# A minibinder against a bacterial YbhB/YbcL family protein

The binder covers a surface made mostly of loops on a bacterial Raf kinase inhibitor-like protein of the YbhB/YbcL family. Exposed aromatic rings lie beside a glycine-rich loop, with a tyrosine-lined recess nearby.

Target sequence: MKVSFADSAWNGEQIPDGQQCSKFWGQGATPSLRVENIPAGANAIIVEFNDRDYSPLSDDGGHGKIGFWVSEGSGRALLPSVPGETDPLPTGSFVEETNRATGDYATPGYLPPCSGGRDHAYFAEVKAVRKVKGAGKPKVLATVKIELGSY

Starting binder, 63 residues: QPVTDADIAAFLDPEFRERLFDESPERYFKFFNRLIGGTKDPEIRRRLLAANAPEADRLGGKP

Here is the predicted structure of the unmutated complex.
């Protein structure tokens, strides 16, 4: 499976200006992603967002898990940008798991980069899954990491 | 809006950035965020990040 940015503003080196959390006057949204070579049997892509440099949110989608329904057998998908700090999301997307932030950072859904400019490295795990609604944990069929950039 | 050498020099001046923060934390962080998002030189980025660290701490920037 292969993942790339569909929006040239994202380069994996710097978080684009304005993509930080609202606490630092941003309107962050998820990057639009092109996903290729999706395994057969996948019906969703789950993007798990993490901050490498903040241990409580450094794994298992600490910045939130955003899901996208995909057509089975197409082998590729274009994932749209969805707003951060928002639940519910537009049709075709969903909050699989809200971010684990606490206190003043407790927001619904995806938490955008919120370090205040401490040069944290943000990354995502993009998972092709078989998800049956209401049937518990999705079956992971493939995983790829993508670096989002530093903030 | 493009980042200029004059913008970088202004933010790296402690008196200027402290006055800007005291006037408006919003204007301060919008200025900083534009600079850090538009600056690719690793040395300039390190200087901007170091200059911003106290204000990131004041607002409790973490994740």
């Amino acid at each position: 499976m292969k993942v790339s940015f569909a929006d040239s503003a994202w380069n994996g080196e710097q978080i684009p200006d304005g993509q930080q959390c609202s606490k630092f006057w941003g309107q962050g949204a998820t990057p639009s992603l092109r996903v290729e070579n999706i395994p057969a049997g996948a019906n969703a892509i789950i993007v798990e967002f993490n901050d490498r440099d903040y241990s409580p949110l450094s794994d298992d989608g600490g910045h939130g898990k955003i899901g996208f329904w995909v057509s089975e057998g197409s082998g590729r998908a274009l994932l749209p940008s969805v707003p951060g700090e928002t639940d519910p999301l537009p049709t075709g997307s969903f909050v699989e798991e809200t971010n684990r932030a606490t206190g003043d950072y407790a927001t619904p859904g995806y938490l955008p980069p919120c370090s205040g400019g401490r040069d944290h490295a943000y990354f995502a795990e993009v998972k092709a899954v078989r998800k049956v609604k209401g049937a518990g944990k999705p079956k992971v069929l493939a995983t790829v990491k993508i670096e989002l950039g530093s903030y | 809006q493009p980042v200029t050498d004059a913008d970088i020099a202004a933010f790296l001046d402690p008196e200027f950035r402290e006055r800007l923060f005291d006037e408006s934390p919003e204007r301060y962080f919008k200025f900083f965020n534009r600079l850090i998002g538009g600056t690719k030189d690793p040395e300039i980025r390190r200087r901007l990040l170091a200059a911003n660290a106290p204000e990131a701490d004041r607002l409790g920037g973490k994740p």

The binder's third helix lies against the target's Phe24, Trp25 and Tyr151, its fourth follows the target loop from Gly116 to Asp119, and its C-terminal tail reaches the target's Tyr54, Leu57 and Tyr105. All structures and effects described here are computed, not measured.

## 1. Valine in place of Pro63

With valine in place of the binder's terminal Pro63, predicted binding is stronger. Proline packs against the target's Tyr54, Leu57, Tyr105, Leu111 and Cys114. Valine keeps the tyrosines and Leu57, gives up Leu111, packs against the target's His63 and makes a backbone-to-backbone hydrogen bond with Cys114. Unlike proline, valine has an amide hydrogen to donate, which probably helps anchor the tail. This variant becomes the current lead.

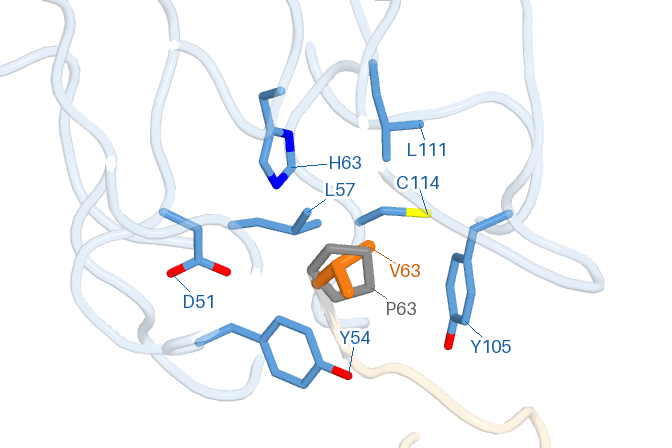
Valine (orange) in place of Pro63 (gray), among target residues (blue) including Tyr54, Leu57, Tyr105 and Cys114. Each close-up shows one of several predicted models, with close polar atoms joined by dashes; a bond that most other predictions lack is treated as absent in the text.

## 2. Arginine in place of Lys30, methionine in place of Leu59

Arginine in place of Lys30, in the third helix, and methionine in place of Leu59, in the fourth, together come out ahead in the prediction. Position 30 still rests on the target's Trp25, and position 59 on its Phe24 and Trp25. Guanidinium groups and flexible thioethers both suit aromatic faces, but the unchanged contacts do not reveal which mutation helps. Both are carried forward.

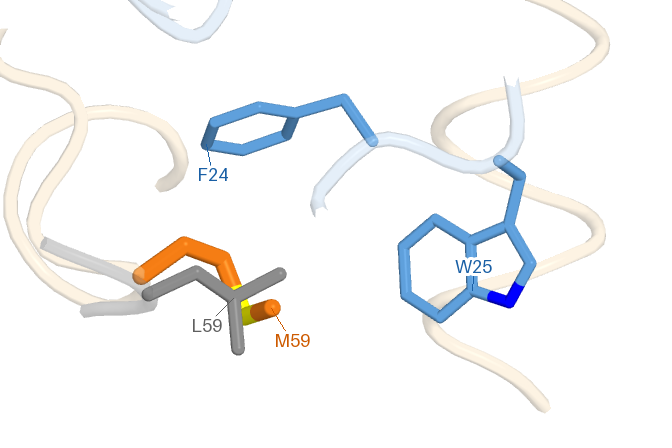
Methionine in place of Leu59, beside the target's Phe24 and Trp25.

## 3. Glutamate in place of Ala56, phenylalanine in place of Gly60

Glutamate in place of Ala56 with phenylalanine in place of Gly60 gives a large predicted loss, and the binder no longer adopts a reliable pose. In the current lead, Ala56 packs against the target's Arg118, and Gly60 bonds through its backbone to the target's Tyr105. Larger side chains may not fit where the fourth helix gives way to the tail, though either mutation could be responsible.

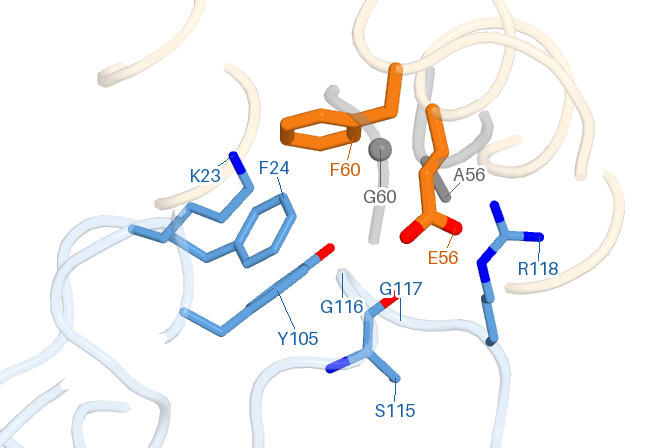
Glutamate in place of Ala56 and phenylalanine in place of Gly60, laid onto the earlier design's pose near the target's Tyr105 and Arg118.

## 4. Arginine in place of Glu26, phenylalanine in place of Arg34

The variant with arginine in place of Glu26 and phenylalanine in place of Arg34, both in the third helix, underperforms badly in silico. Position 26 still touches the target's Trp25, while position 34, which only grazed the target's Asp17, has no consistent partner. The binder's Arg30 loses its hold on Trp25, perhaps because a new positive charge one helical turn away displaces it.

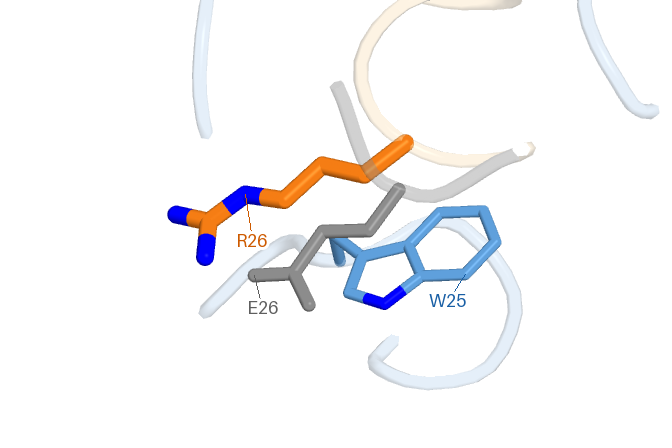
Arginine in place of Glu26, next to the target's Trp25.

## 5. Glutamate in place of Met59, arginine in place of Gly60

Predicted binding is much weaker with glutamate in place of Met59 and arginine in place of Gly60. The arginine adds a salt bridge to the target's Asp104, but the glutamate keeps the target's Phe24 while losing Trp25. A carboxylate is a poor substitute for methionine against aromatic rings, and losing glycine's backbone freedom may add to the cost.

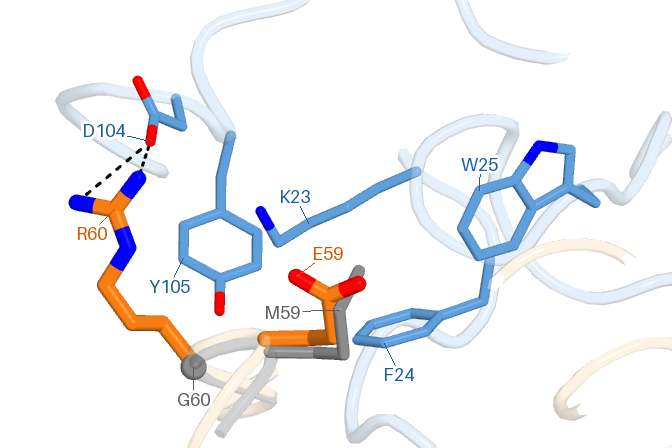
Glutamate in place of Met59 and arginine in place of Gly60, with the target's Phe24, Trp25, Asp104 and Tyr105.

## 6. Histidine in place of Gly61, glutamate in place of Lys62

Histidine in place of Gly61 and glutamate in place of Lys62 put the design far behind in the prediction. The tail rearranges: the backbone bond at position 61 switches from the target's Arg118 to Tyr105, while position 62 leaves Tyr105 for a salt bridge with Arg118. The binder's Val63 also stops packing against the target's His63. The new ion pair seems not to compensate for a displaced tail.

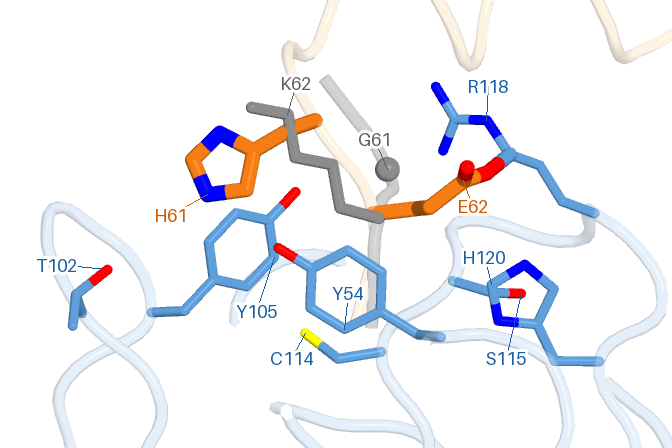
Histidine in place of Gly61 and glutamate in place of Lys62, with the target's Tyr105, Ser115, Arg118 and His120.

## 7. Valine in place of Thr39, alanine in place of Gly61

Valine in place of Thr39, just after the third helix, and alanine in place of Gly61 outperform the current lead in silico. Position 39 keeps its backbone bond to the target's Gln14. Alanine retains glycine's backbone bond to the target's Arg118 and adds packing against Phe24 and Arg118, suggesting that a methyl group fills a small gap. The binder's Ile36 and Arg45 also gain hydrogen bonds, to the target's Gln14 and Ser150 respectively. The mutations share the credit, and this variant becomes the current lead.

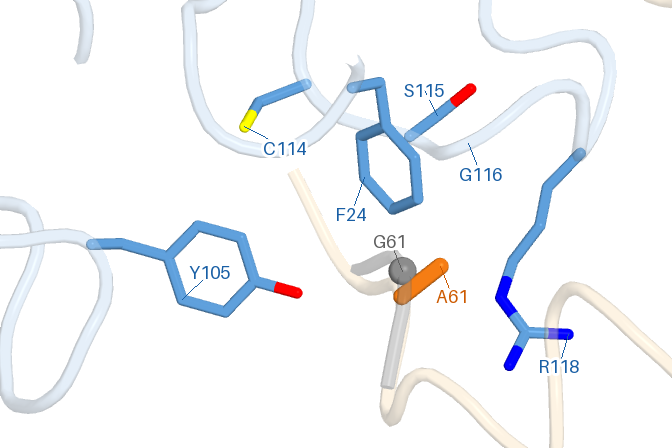
Alanine in place of Gly61, near the target's Phe24 and Arg118.

## 8. Lysine in place of Pro25, isoleucine in place of Leu49

Lysine in place of Pro25 with isoleucine in place of Leu49 leaves predicted binding essentially unchanged. The lysine, in the third helix, reaches the target's Trp25, which proline hardly contacts. The isoleucine, in the fourth, keeps the target's Asp119 but loses Gly117. These shifts may cancel, or may each matter little. The current lead stays.

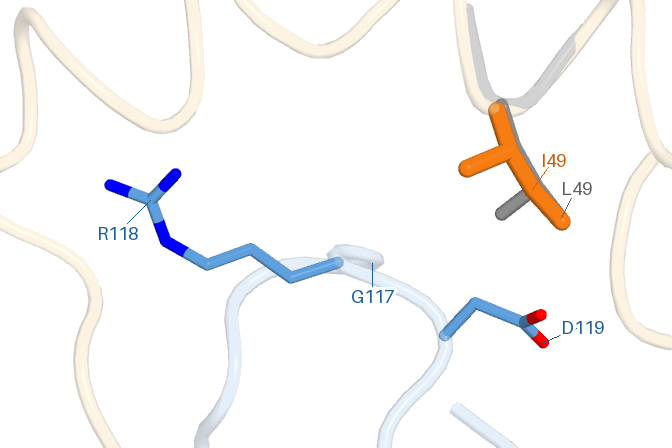
Isoleucine in place of Leu49, by the target's Gly117, Arg118 and Asp119.

## 9. Tyrosine in place of Phe32

Tyrosine in place of Phe32 brings a large predicted loss. The ring still packs on the target's Gly117 and now hydrogen-bonds to its backbone. Along the same helix, however, the binder's Arg30 loses the target's Trp25, and its Ile36 loses Gln14 and Tyr151. Making room for the hydroxyl probably shifts the helix, costing more than the new bond returns.

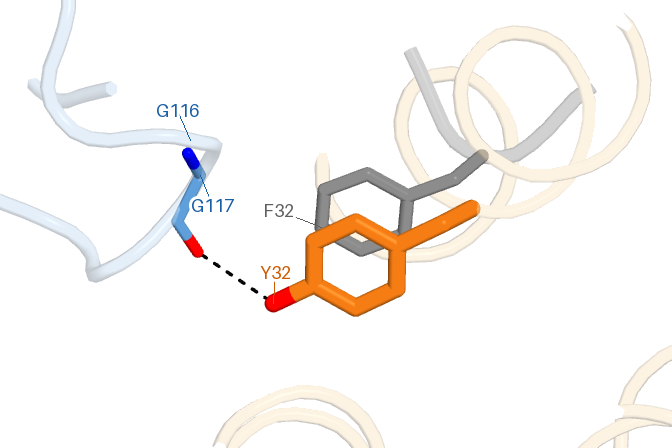
Tyrosine in place of Phe32, against the target's Gly116 and Gly117.

## 10. Glutamine in place of Glu26, serine in place of Asp57

Combining glutamine in place of Glu26 with serine in place of Asp57 makes predicted binding much weaker. Serine reduces the fourth helix's salt bridge with the target's Arg118 to a hydrogen bond. Glutamine still touches the target's Trp25, but the binder's Arg30 comes off that ring, as in variant 4. Glu26 may help position Arg30, although neither variant changes it alone.

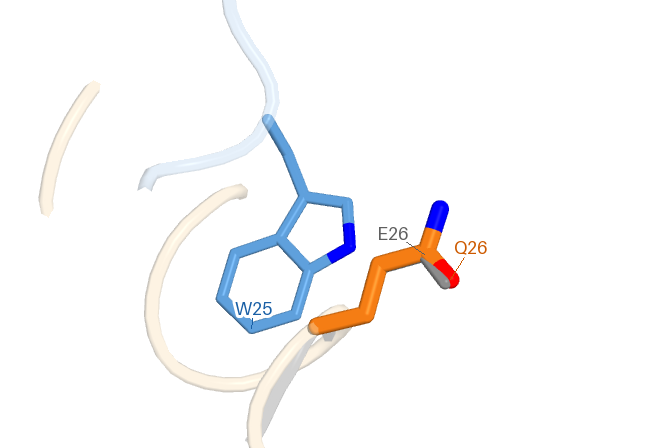
Glutamine in place of Glu26, beside the target's Trp25.

## 11. Arginine in place of Asn33

Arginine in place of Asn33 comes out far behind in the prediction. From the middle of the third helix, asparagine hydrogen-bonds to the target's Tyr151 and the backbone of Phe24. Arginine still packs on Tyr151 but bonds to the target's Ile15 backbone instead. The binder's Phe29, Arg30 and Ile36 all lose contacts, suggesting that the long, charged side chain unsettles the helix.

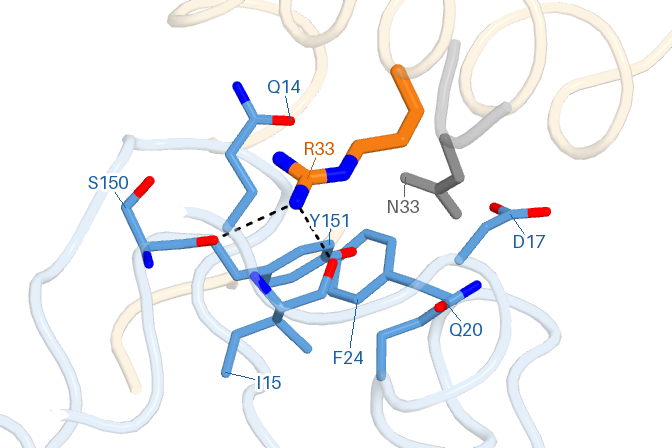
Arginine in place of Asn33, with the target's Ile15, Phe24 and Tyr151.

## 12. Isoleucine in place of Leu49, arginine in place of Ala50

The variant with isoleucine in place of Leu49 and arginine in place of Ala50 runs about level with the current lead in silico. Isoleucine again keeps the target's Asp119 and loses Gly117, while neither residue at position 50 engages the target consistently. This part of the fourth helix appears tolerant, and neither mutation is kept.

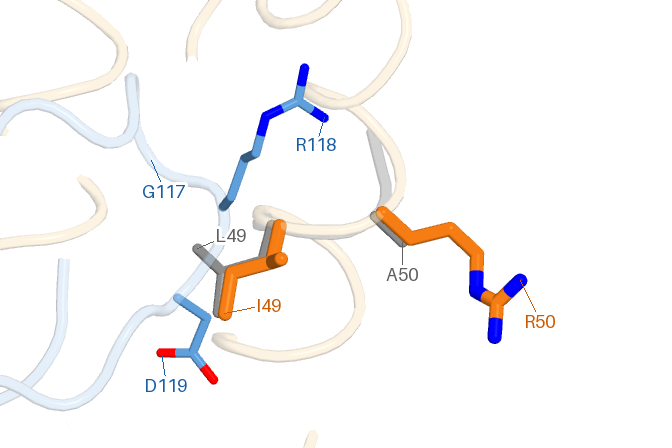
Isoleucine in place of Leu49 and arginine in place of Ala50, near the target's Gly117 to Asp119.

## 13. Alanine in place of Asn33

Alanine in place of Asn33 makes no clear difference to predicted binding. The hydrogen bonds to the target's Phe24 and Tyr151 disappear, and alanine merely brushes its Asp17 and Gln20. Those bonds therefore look dispensable, so arginine's penalty in variant 11 more likely reflects bulk or charge. The current lead keeps its asparagine.

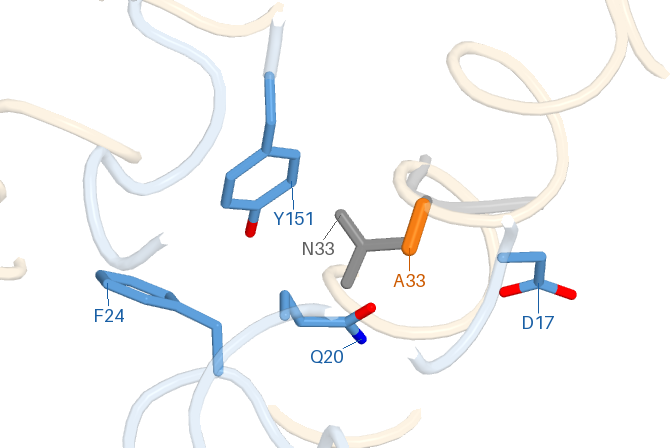
Alanine in place of Asn33, with the target's Asp17, Gln20, Phe24 and Tyr151.

## 14. Leucine in place of Phe29

With leucine in place of Phe29, the design underperforms by a wide margin in silico. Leucine touches the same target residues, Phe24, Trp25 and Gly116, but the binder's Arg30 loses Trp25 and its Asn33 loses its hydrogen bonds. Since those bonds seem expendable, the likelier explanation is that a broad, flat ring seats the third helix on this aromatic patch better than a smaller, branched chain.

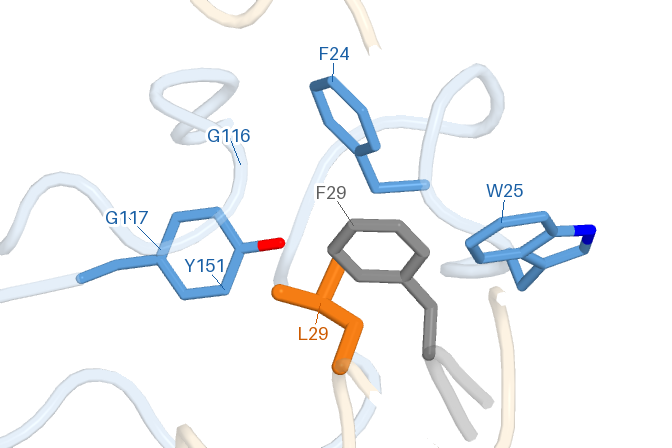
Leucine in place of Phe29, against the target's Phe24, Trp25 and Gly116.

## 15. Lysine in place of Pro25, tyrosine in place of Glu55

Lysine in place of Pro25 with tyrosine in place of Glu55 yields neither a predicted gain nor a loss. Lysine again packs on the target's Trp25, and position 55, in the fourth helix, has no lasting contact before or after. An extra touch on Trp25 from this position seems to add little, and the current lead is retained.

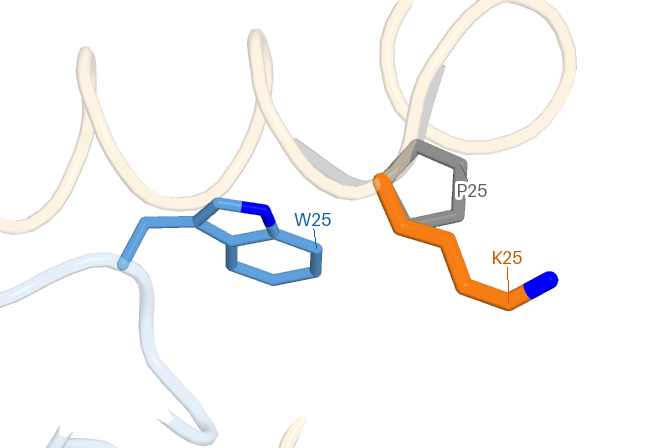
Lysine in place of Pro25, next to the target's Trp25.

## 16. Isoleucine in place of Arg34, glutamate in place of Lys62

Isoleucine in place of Arg34 and glutamate in place of Lys62 produce a steep predicted loss. Position 34 remains marginal to the target's Asp17. Glutamate holds the target's Tyr105 but loses the backbone bond to His120 that lysine makes in the current lead. The binder's Ile36 and Val39 also release the target's Gln14. Charge reversal in the tail is a plausible cause, but the loss of Arg34 cannot be excluded.

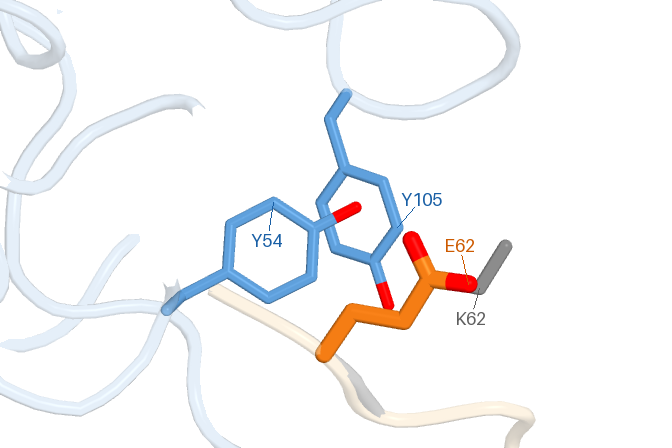
Glutamate in place of Lys62, near the target's Tyr54 and Tyr105.

## 17. Valine in place of Ala56, glutamine in place of Lys62

Predicted binding is weaker with valine in place of Ala56 and glutamine in place of Lys62. Valine keeps the target's Arg118 and adds Gly116, while the binder's Ala61 stops packing on Arg118. Glutamine trades packing on the target's Tyr105 for Tyr54 and loses the bond to His120. Either crowding at position 56 or a less well-seated tail could explain the result.

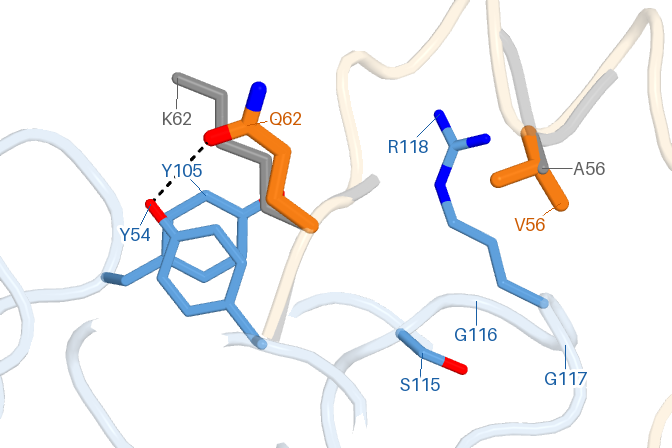
Valine in place of Ala56 and glutamine in place of Lys62, with the target's Tyr54, Tyr105, Gly116 and Arg118.

## 18. Tyrosine in place of Asn52, glutamate in place of Met59

Tyrosine in place of Asn52 with glutamate in place of Met59 falls far behind in the prediction, leaving no dependable pose. In the current lead, Asn52 hydrogen-bonds to the target's Gly116 backbone and Met59 covers its Phe24 and Trp25. A bulky ring against the loop and a charge against the aromatics could each disrupt the fourth helix.

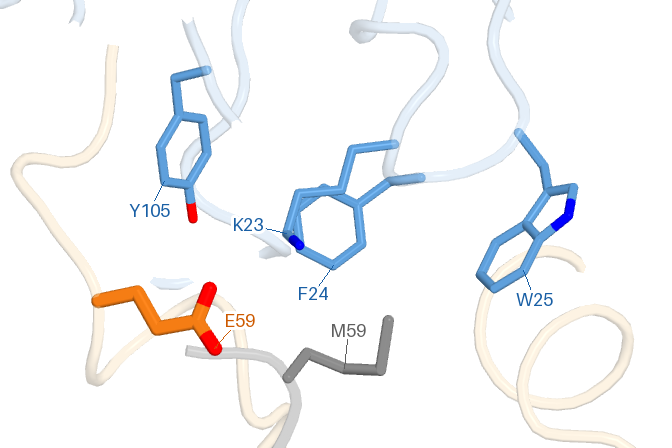
Glutamate in place of Met59, laid onto the earlier design's pose beside the target's Phe24 and Trp25.

## What this target wants from a binder

The best design is variant 7, which carries Arg30, Val39, Met59, Ala61 and Val63. Its predicted binding is much stronger than the starting binder's, and its interface is modelled with confidence.

Final binder: QPVTDADIAAFLDPEFRERLFDESPERYFRFFNRLIGGVKDPEIRRRLLAANAPEADRMGAKV

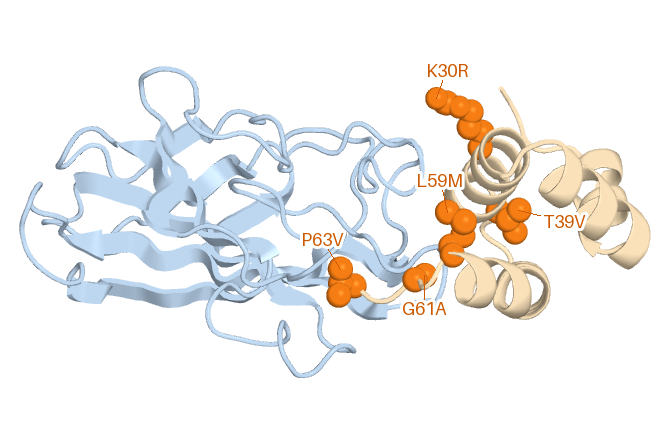
The final complex, with the target pale blue, the binder pale orange and side chains that differ from the start as orange spheres.

Over the target's Phe24 and Trp25, the predictions favor phenylalanine at binder position 29, flanked by Glu26, Arg30 and a nonpolar residue such as Met59. Every variant noted as pulling Arg30 off Trp25 suffers a large predicted loss. Binder position 33 accepts asparagine or alanine, but not arginine.

Along the target's glycine-rich loop, they favor Phe32 without a hydroxyl and a small residue at binder position 56. The binder's Asn52 bonds to the loop's backbone, while its Asp57 and Arg45 pair with the target's Arg118 and Asp119.

In the binder's tail, they favor Gly60, Ala61, Lys62 and a terminal valine that combines nonpolar packing with backbone hydrogen bonding. Binder positions 25, 49, 50 and 55 tolerate the substitutions tried.

The predictions argue against glutamate at binder positions 59 and 62 and bulk at 56, 60 and 61, although that evidence comes from paired mutations. They also discourage adding a salt bridge or hydrogen bond at the expense of the surrounding packing.